# Replacements in a minibinder against a HIRAN domain protein

The target was a HIRAN domain-containing protein from Rhodobacterales.

Target sequence: MASVNIDPSDLVGDSETTLVLAEFGEDPELPQARIFIAGLQYYDYNAVDDILGRIRPKRGDRLQLVRQPENPYDGNAVEVWWRNGRLQLGHLPRDVATKVAPLIDAGDAIRCYAVNSGNGESWSVQALLISEHLPEELSGG

Starting binder: SRRERLRRERERFERNYPEFQAKAEEIARKYADDPRALRYQLFDLGELFDLEVNSISKRGDTYYVQIASGNKLIAKIN

Here is the predicted structure of the unmutated complex.
Amino acid sequence: MASVNIDPSDLVGDSETTLVLAEFGEDPELPQARIFIAGLQYYDYNAVDDILGRIRPKRGDRLQLVRQPENPYDGNAVEVWWRNGRLQLGHLPRDVATKVAPLIDAGDAIRCYAVNSGNGESWSVQALLISEHLPEELSGG
Amino acid sequence: SRRERLRRERERFERNYPEFQAKAEEIARKYADDPRALRYQLFDLGELFDLEVNSISKRGDTYYVQIASGNKLIAKIN
Repeated sequence: MASVNIDPSDLVGDSETTLVLAEFGEDPELPQARIFIAGLQYYDYNAVDDILGRIRPKRGDRLQLVRQPENPYDGNAVEVWWRNGRLQLGHLPRDVATKVAPLIDAGDAIRCYAVNSGNGESWSVQALLISEHLPEELSGG
Repeated sequence: SRRERLRRERERFERNYPEFQAKAEEIARKYADDPRALRYQLFDLGELFDLEVNSISKRGDTYYVQIASGNKLIAKIN
């Protein structure tokens, strides 16, 4: 992966994102990006489970990333899961996945938190990505 | 401080990783034909050993588990 200097000052200009980092106990100087979760309508999101109730993440919930390099439609595919990988919410949007997949493949630590629960509709849930080497073009969000 | 938290995470990783790895290899063998169960078990194992699993990736038949420690660490399973 080509090295890109991540400028933490790009993160200071987003007060909502900075507040979310502090709320989750993360280092506000780490690069972060707020992104939409794609594909909510096609997976477990907003279904009703007999035990778990309505499947919607809560703000601050840790989400799990599962890399799918053998995906025939997108070699950069990254799935987004909830409840310790038990339930799939969706996946990273293609343009985000292109930048995140190399980080996962290189072994960089990357954390993912739900920003909101959404309203059951597609594109209604955002997640926060946090990684020391998160590319600058994602941090502008 | 956050630097103290990261140092503690690294110390926990070094204490707990050998047993975590041994059990993760057992899980990978036991659930080789059930990738969803395998992923669930790996995330759950991290919680049991007080290791923060950041992500899981799969390349071929090998799972790569990233564990937070303040450093870039990869636990290779299978």

All structures and binding effects below are a prediction model's presumably reasonable guesses, not measurements.

## Trial 1: I67F + K72T

Binder Ile67, in strand 2, had no steady target contact, while Lys72 in strand 3 formed a salt bridge with target Asp108. Predicted affinity increased greatly, and this variant became the parent sequence. Neither new residue touched the target steadily, so their contacts did not explain the gain. The binder shifted, bringing its Arg2 against target Phe24 and pairing its Arg39 with target Glu70.

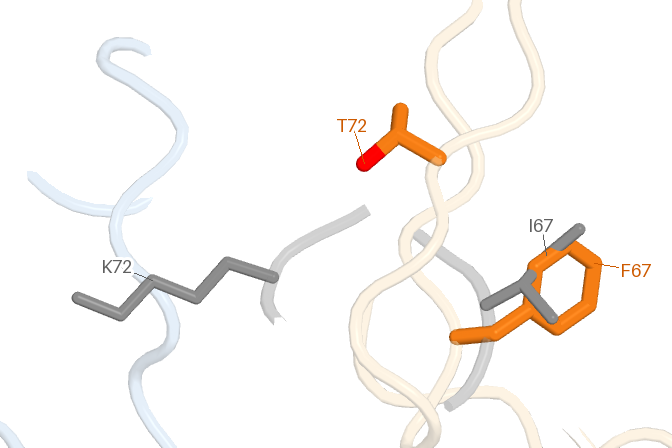
I67F + K72T, with old side chains gray and new ones orange; target residues, blue elsewhere, are too distant to appear. These views use one predicted model apiece and draw its polar contacts as dashes; only those that persist from model to model count as bonds in the text.

## Trial 2: Y40A + Q41A + N54S

In binder helix 2, Tyr40 rested on target Trp81 and Gln41 had no steady partner. Asn54, in strand 1, hydrogen-bonded to target Arg62 and the backbones of Leu65 and Ile110. The replacements were predicted to impair binding severely. In a shifted pose, Ala40 touched target Arg86 and Ser54 touched target Ala109. Lost hydrogen bonds or the shorter reach at position 40 may have contributed.

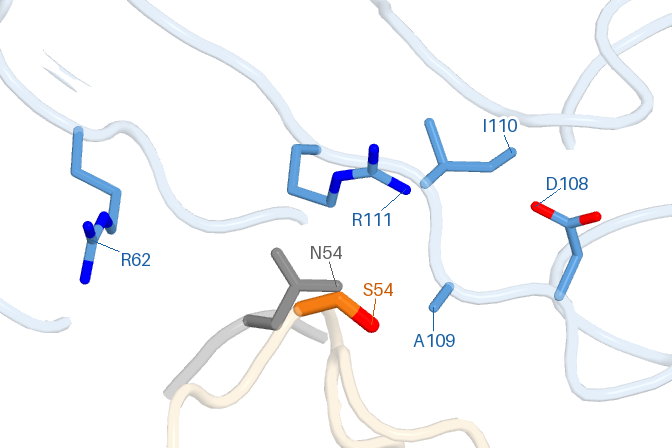
N54S beside target Arg62 and Asp108 through Arg111.

## Trial 3: L51I + E52N + R59T

In a binder loop, the Leu51 backbone bonded to target Asn84, and Glu52 paired with target Arg62. Arg59, in strand 1, contacted target Asp105. Predicted affinity decreased sharply, and the binder could not be placed reliably. Removing two charges that complemented the target was one possible cause.

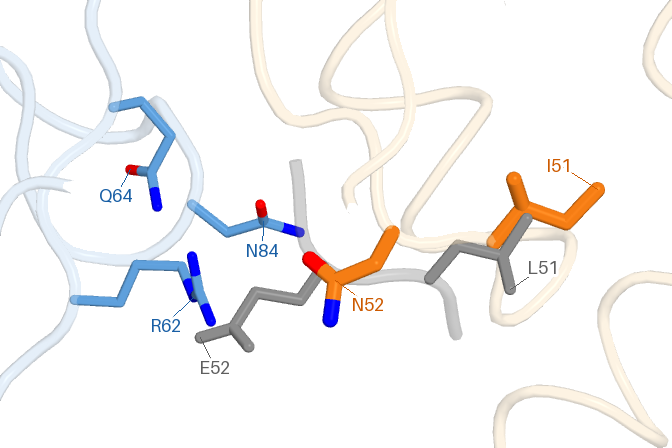
L51I + E52N overlaid on the parent pose, with target Arg62, Gln64 and Asn84.

## Trial 4: R36K + L48K

Neither Arg36 nor Leu48, both in binder helix 2, touched the target consistently. A large decrease in predicted affinity followed. The lysines also lacked steady contacts, but binder Arg39 lost its salt bridges to target Glu70 and Glu79. A charge in place of hydrophobic Leu48 may have disturbed the binder's own packing.

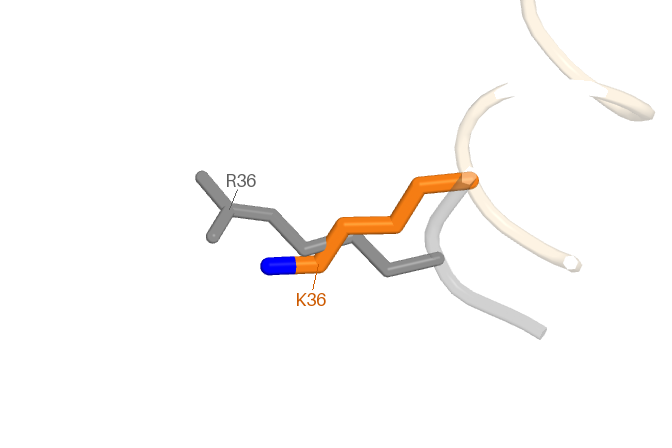
R36K, with no target residue near enough to draw.

## Trial 5: N54V + A68Y

Binder Asn54 bonded to target Arg62, Leu65 and Ile110, and loop residue Ala68 lay against that same arginine. This pair was predicted to impair binding greatly. No dependable pose emerged. Valine cannot make side-chain hydrogen bonds and tyrosine might have crowded the site, but neither effect was isolated.

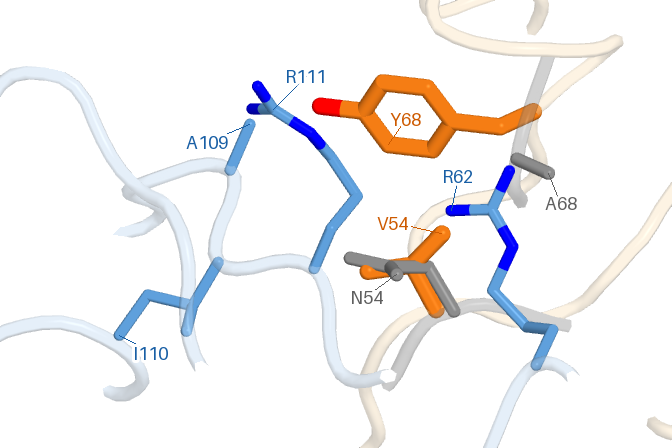
N54V + A68Y near target Arg62, Ala109, Ile110 and Arg111.

## Trial 6: R2G + E52F + I56L

Arg2, in binder helix 1, bonded to target Phe24 and Tyr113, and Glu52 paired with target Arg62. Ile56, in strand 1, made backbone hydrogen bonds with target Leu65 and Arg67. Predicted affinity decreased steeply. Leu56 preserved those bonds, but Gly2 only grazed the target, and Phe52 met Arg62 without a complementary charge, suggesting that the cost lay at these two positions.

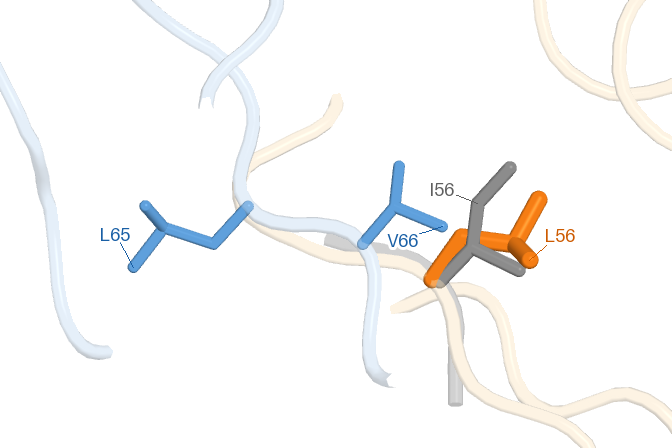
I56L with target Leu65 and Val66.

## Trial 7: R39Y + N54E + S57F

Binder Arg39, in helix 2, touched target Val66 and paired with Glu70 and Glu79. Asn54 bonded to target Arg62, Leu65 and Ile110, while Ser57 in strand 1 touched target Arg67. The combination was predicted to impair binding strongly. Yet Glu54 formed a salt bridge with Arg62, and Phe57 additionally reached target Ile104, Asp105 and Gly107. These gains perhaps failed to offset the salt bridges that neutral Tyr39 gave up.

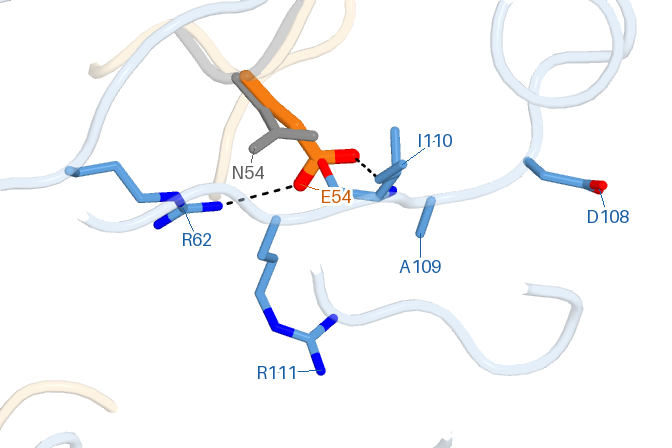
N54E among target Arg62 and Asp108 through Arg111.

## Trial 8: E47K + N54D + A68D

Glu47, in binder helix 2, hydrogen-bonded to target Asn84, while Asn54 and Ala68 both contacted target Arg62. Predicted affinity decreased greatly, leaving no trustworthy arrangement to inspect. Charge reversal at position 47 or repulsion between the new aspartates could have been responsible.

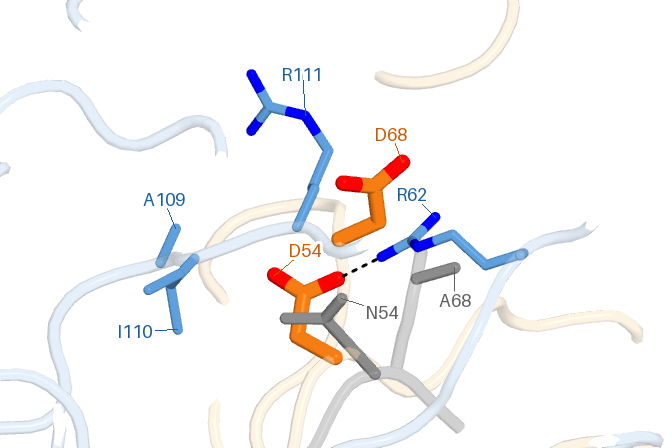
N54D + A68D with target Arg62, Ala109, Ile110 and Arg111.

## Trial 9: R39A + S55D

Binder Arg39 contacted target Val66, Glu70 and Glu79, and Ser55 in strand 1 sat against target Leu65. Binding was predicted to be badly impaired, and the pose was uncertain. Alanine could not sustain the salt bridges, and aspartate probably suited its hydrophobic neighbour poorly.

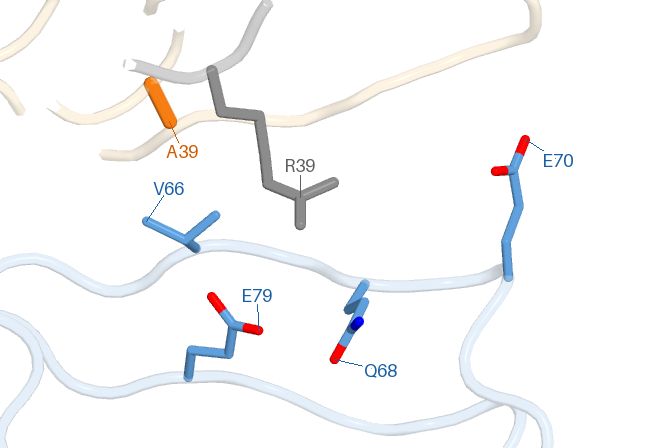
R39A with target Val66, Gln68, Glu70 and Glu79.

## Trial 10: N54S + Q66N + A68D

Binder Asn54 and Ala68 contacted target Arg62, while Gln66 in strand 2 bonded to the backbones of target Gly107 and Asp108. Predicted affinity increased, and all three replacements entered the parent sequence.

Asp68 formed a salt bridge with target Arg62 and lay against Arg111. Ser54 retained the backbone bond to target Leu65, and Asn66 bonded to the backbone of target Ile104. The pose shifted, and binder Arg39 lost its salt bridges. An acid beside two arginines plausibly helped, although A68D and N54S had each appeared in unfavorable combinations, so context apparently mattered.

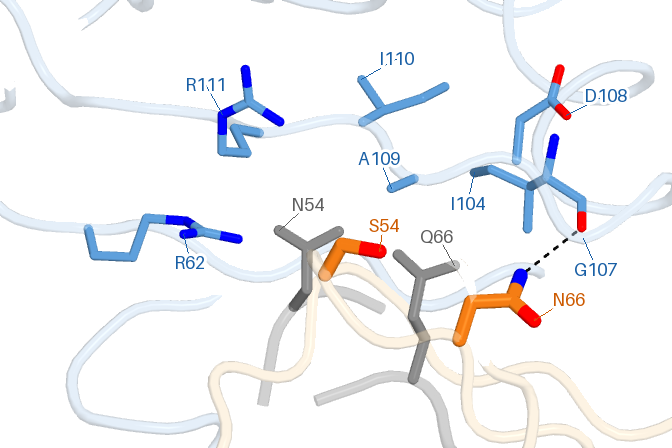
N54S + Q66N with target Arg62, Ile104 and Gly107 through Arg111.

## Trial 11: R36K + Y40R

Binder Arg36 now brushed target Trp81 and Arg86, and Tyr40 leaned on Arg86. The pair was predicted to improve binding and joined the parent sequence. Lys36 made no steady contact, whereas Arg40 hydrogen-bonded to the backbones of target Asn84 and Gly85. Arginine's long reach and hydrogen-bond donors likely outweighed repulsion from Arg86, though Y40R was not tested alone.

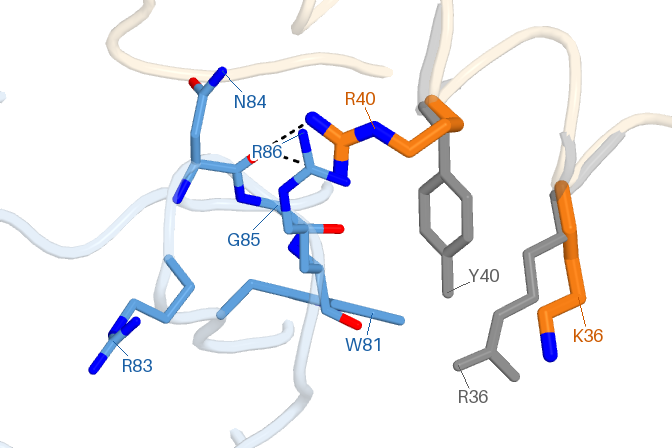
R36K + Y40R with target Trp81 and Arg83 through Arg86.

## Trial 12: S55L + G70S

Binder Ser55 sat against target Leu65 and Ile104, while Gly70 in strand 3 skimmed target Gly107 and Ala109. There was a large decrease in predicted affinity. Leu55 additionally reached target Ile110, Ser70 had no steady contact, and the binder shifted, separating its Arg2 from target Glu26. Extra bulk at either position may have displaced it.

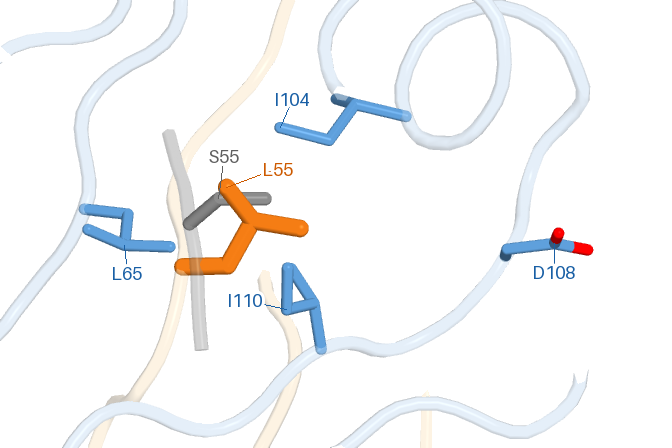
S55L with target Leu65, Ile104, Asp108 and Ile110.

## Trial 13: R3Y + R5H

In binder helix 1, Arg3 paired with target Asp27, and Arg5 had no steady partner. Predicted affinity was essentially unchanged, and the parent sequence stayed. Neither new residue engaged the target, suggesting that this salt bridge was dispensable.

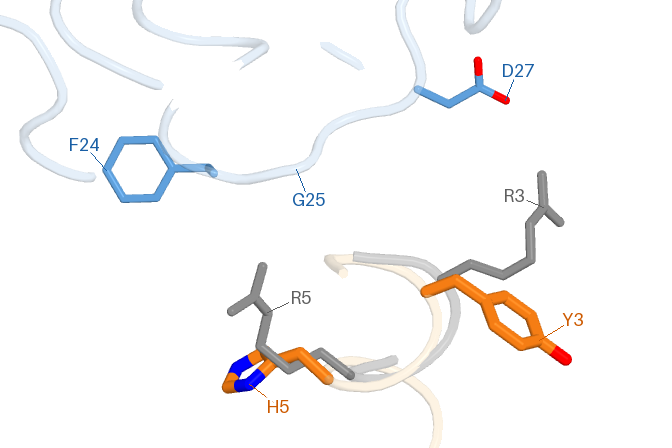
R3Y + R5H near target Phe24, Gly25 and Asp27.

## Trial 14: R2E + R5Q

Binder Arg2 bonded to target Gly25, Glu26 and Tyr113 but lay near positively charged Arg62 and Arg111. Binder Arg5 remained unengaged. Predicted binding held about level, so the replacements were not kept. Glu2 preserved the backbone bond to Gly25 and paired with Arg111 while approaching Glu26. This mixed-charge patch apparently offered either charge both attraction and repulsion. Binder Glu52 also lost its salt bridge.

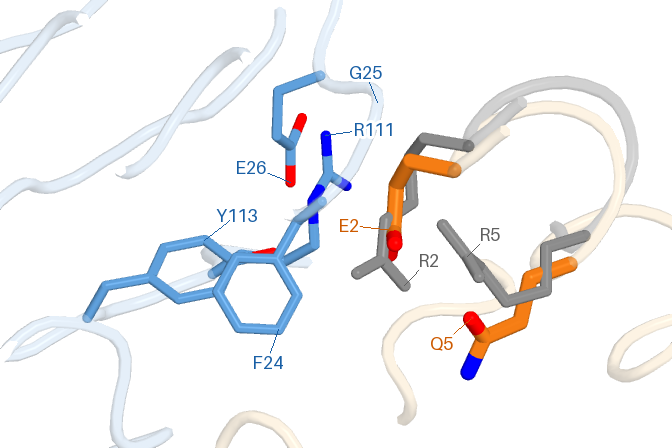
R2E + R5Q with target Phe24 through Glu26, Arg111 and Tyr113.

## Trial 15: E52R + S57Y

Binder Glu52 paired with target Arg62, and Ser57 touched target Arg67. Predicted affinity decreased. Tyr57 spread onto target Pro69, Ile104 and Asp105, but Arg52 found no steady partner. Repulsion from Arg62 or a poorly accommodated ring at position 57 may have outweighed the added contact.

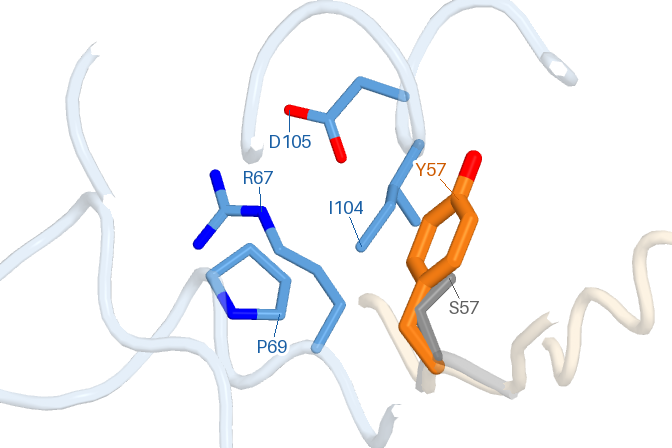
S57Y with target Arg67, Pro69, Ile104 and Asp105.

## Trial 16: S55V + T72Y

Binder Ser55 contacted target Leu65 and Ile104, while Thr72 only grazed target Gly107. These replacements were predicted to impair binding severely. Val55 kept the same neighbours and Tyr72 made no steady contact, but binder Asn66 lost its hold on target Ile104 and Gly107. Larger side chains may again have disturbed the fit.

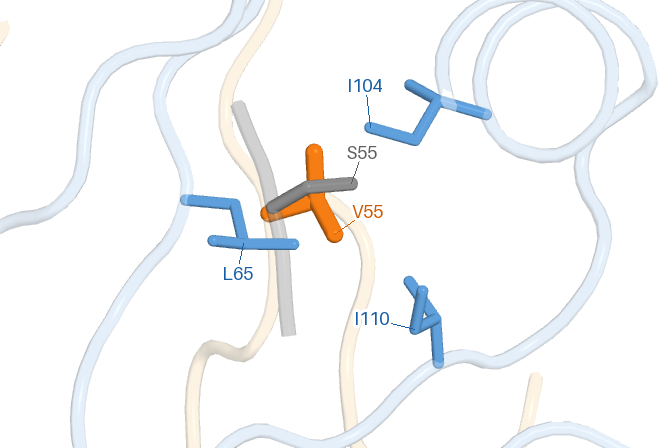
S55V with target Leu65, Ile104 and Ile110.

## The final design and the target's preferences

The best design came from trial 11. It carried R36K + Y40R + N54S + Q66N + I67F + A68D + K72T, and its predicted affinity was far above that of the starting binder.

Final binder: SRRERLRRERERFERNYPEFQAKAEEIARKYADDPKALRRQLFDLGELFDLEVSSISKRGDTYYVNFDSGNTLIAKIN

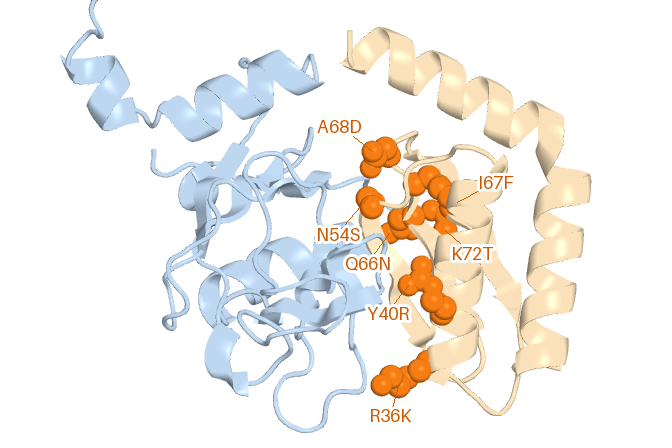
The final complex, with the target pale blue, the binder pale orange and side chains differing from the start as orange spheres.

The predictions favored a binder strand pairing through the backbones of positions 54 and 56 with target Leu65 and Arg67. Alongside it, binder Phe43 covered target Gln64 and Val66, while polar Arg40, Asp44 and Glu47 engaged target Asn84 through Arg86. Acidic binder residues at 52 and 68 complemented target Arg62, and binder Asn66 reached the backbone of target Ile104. Binder Phe67 and Thr72 were favored together despite little direct contact, whereas positions 2, 3 and 5 tolerated change.

The predictions favored keeping small serines at binder positions 55 and 57, and disfavored combinations that removed the acids at 47 or 52, replaced Arg39, or put a charge at 48. Because every trial combined replacements, these single-position preferences remained inferences.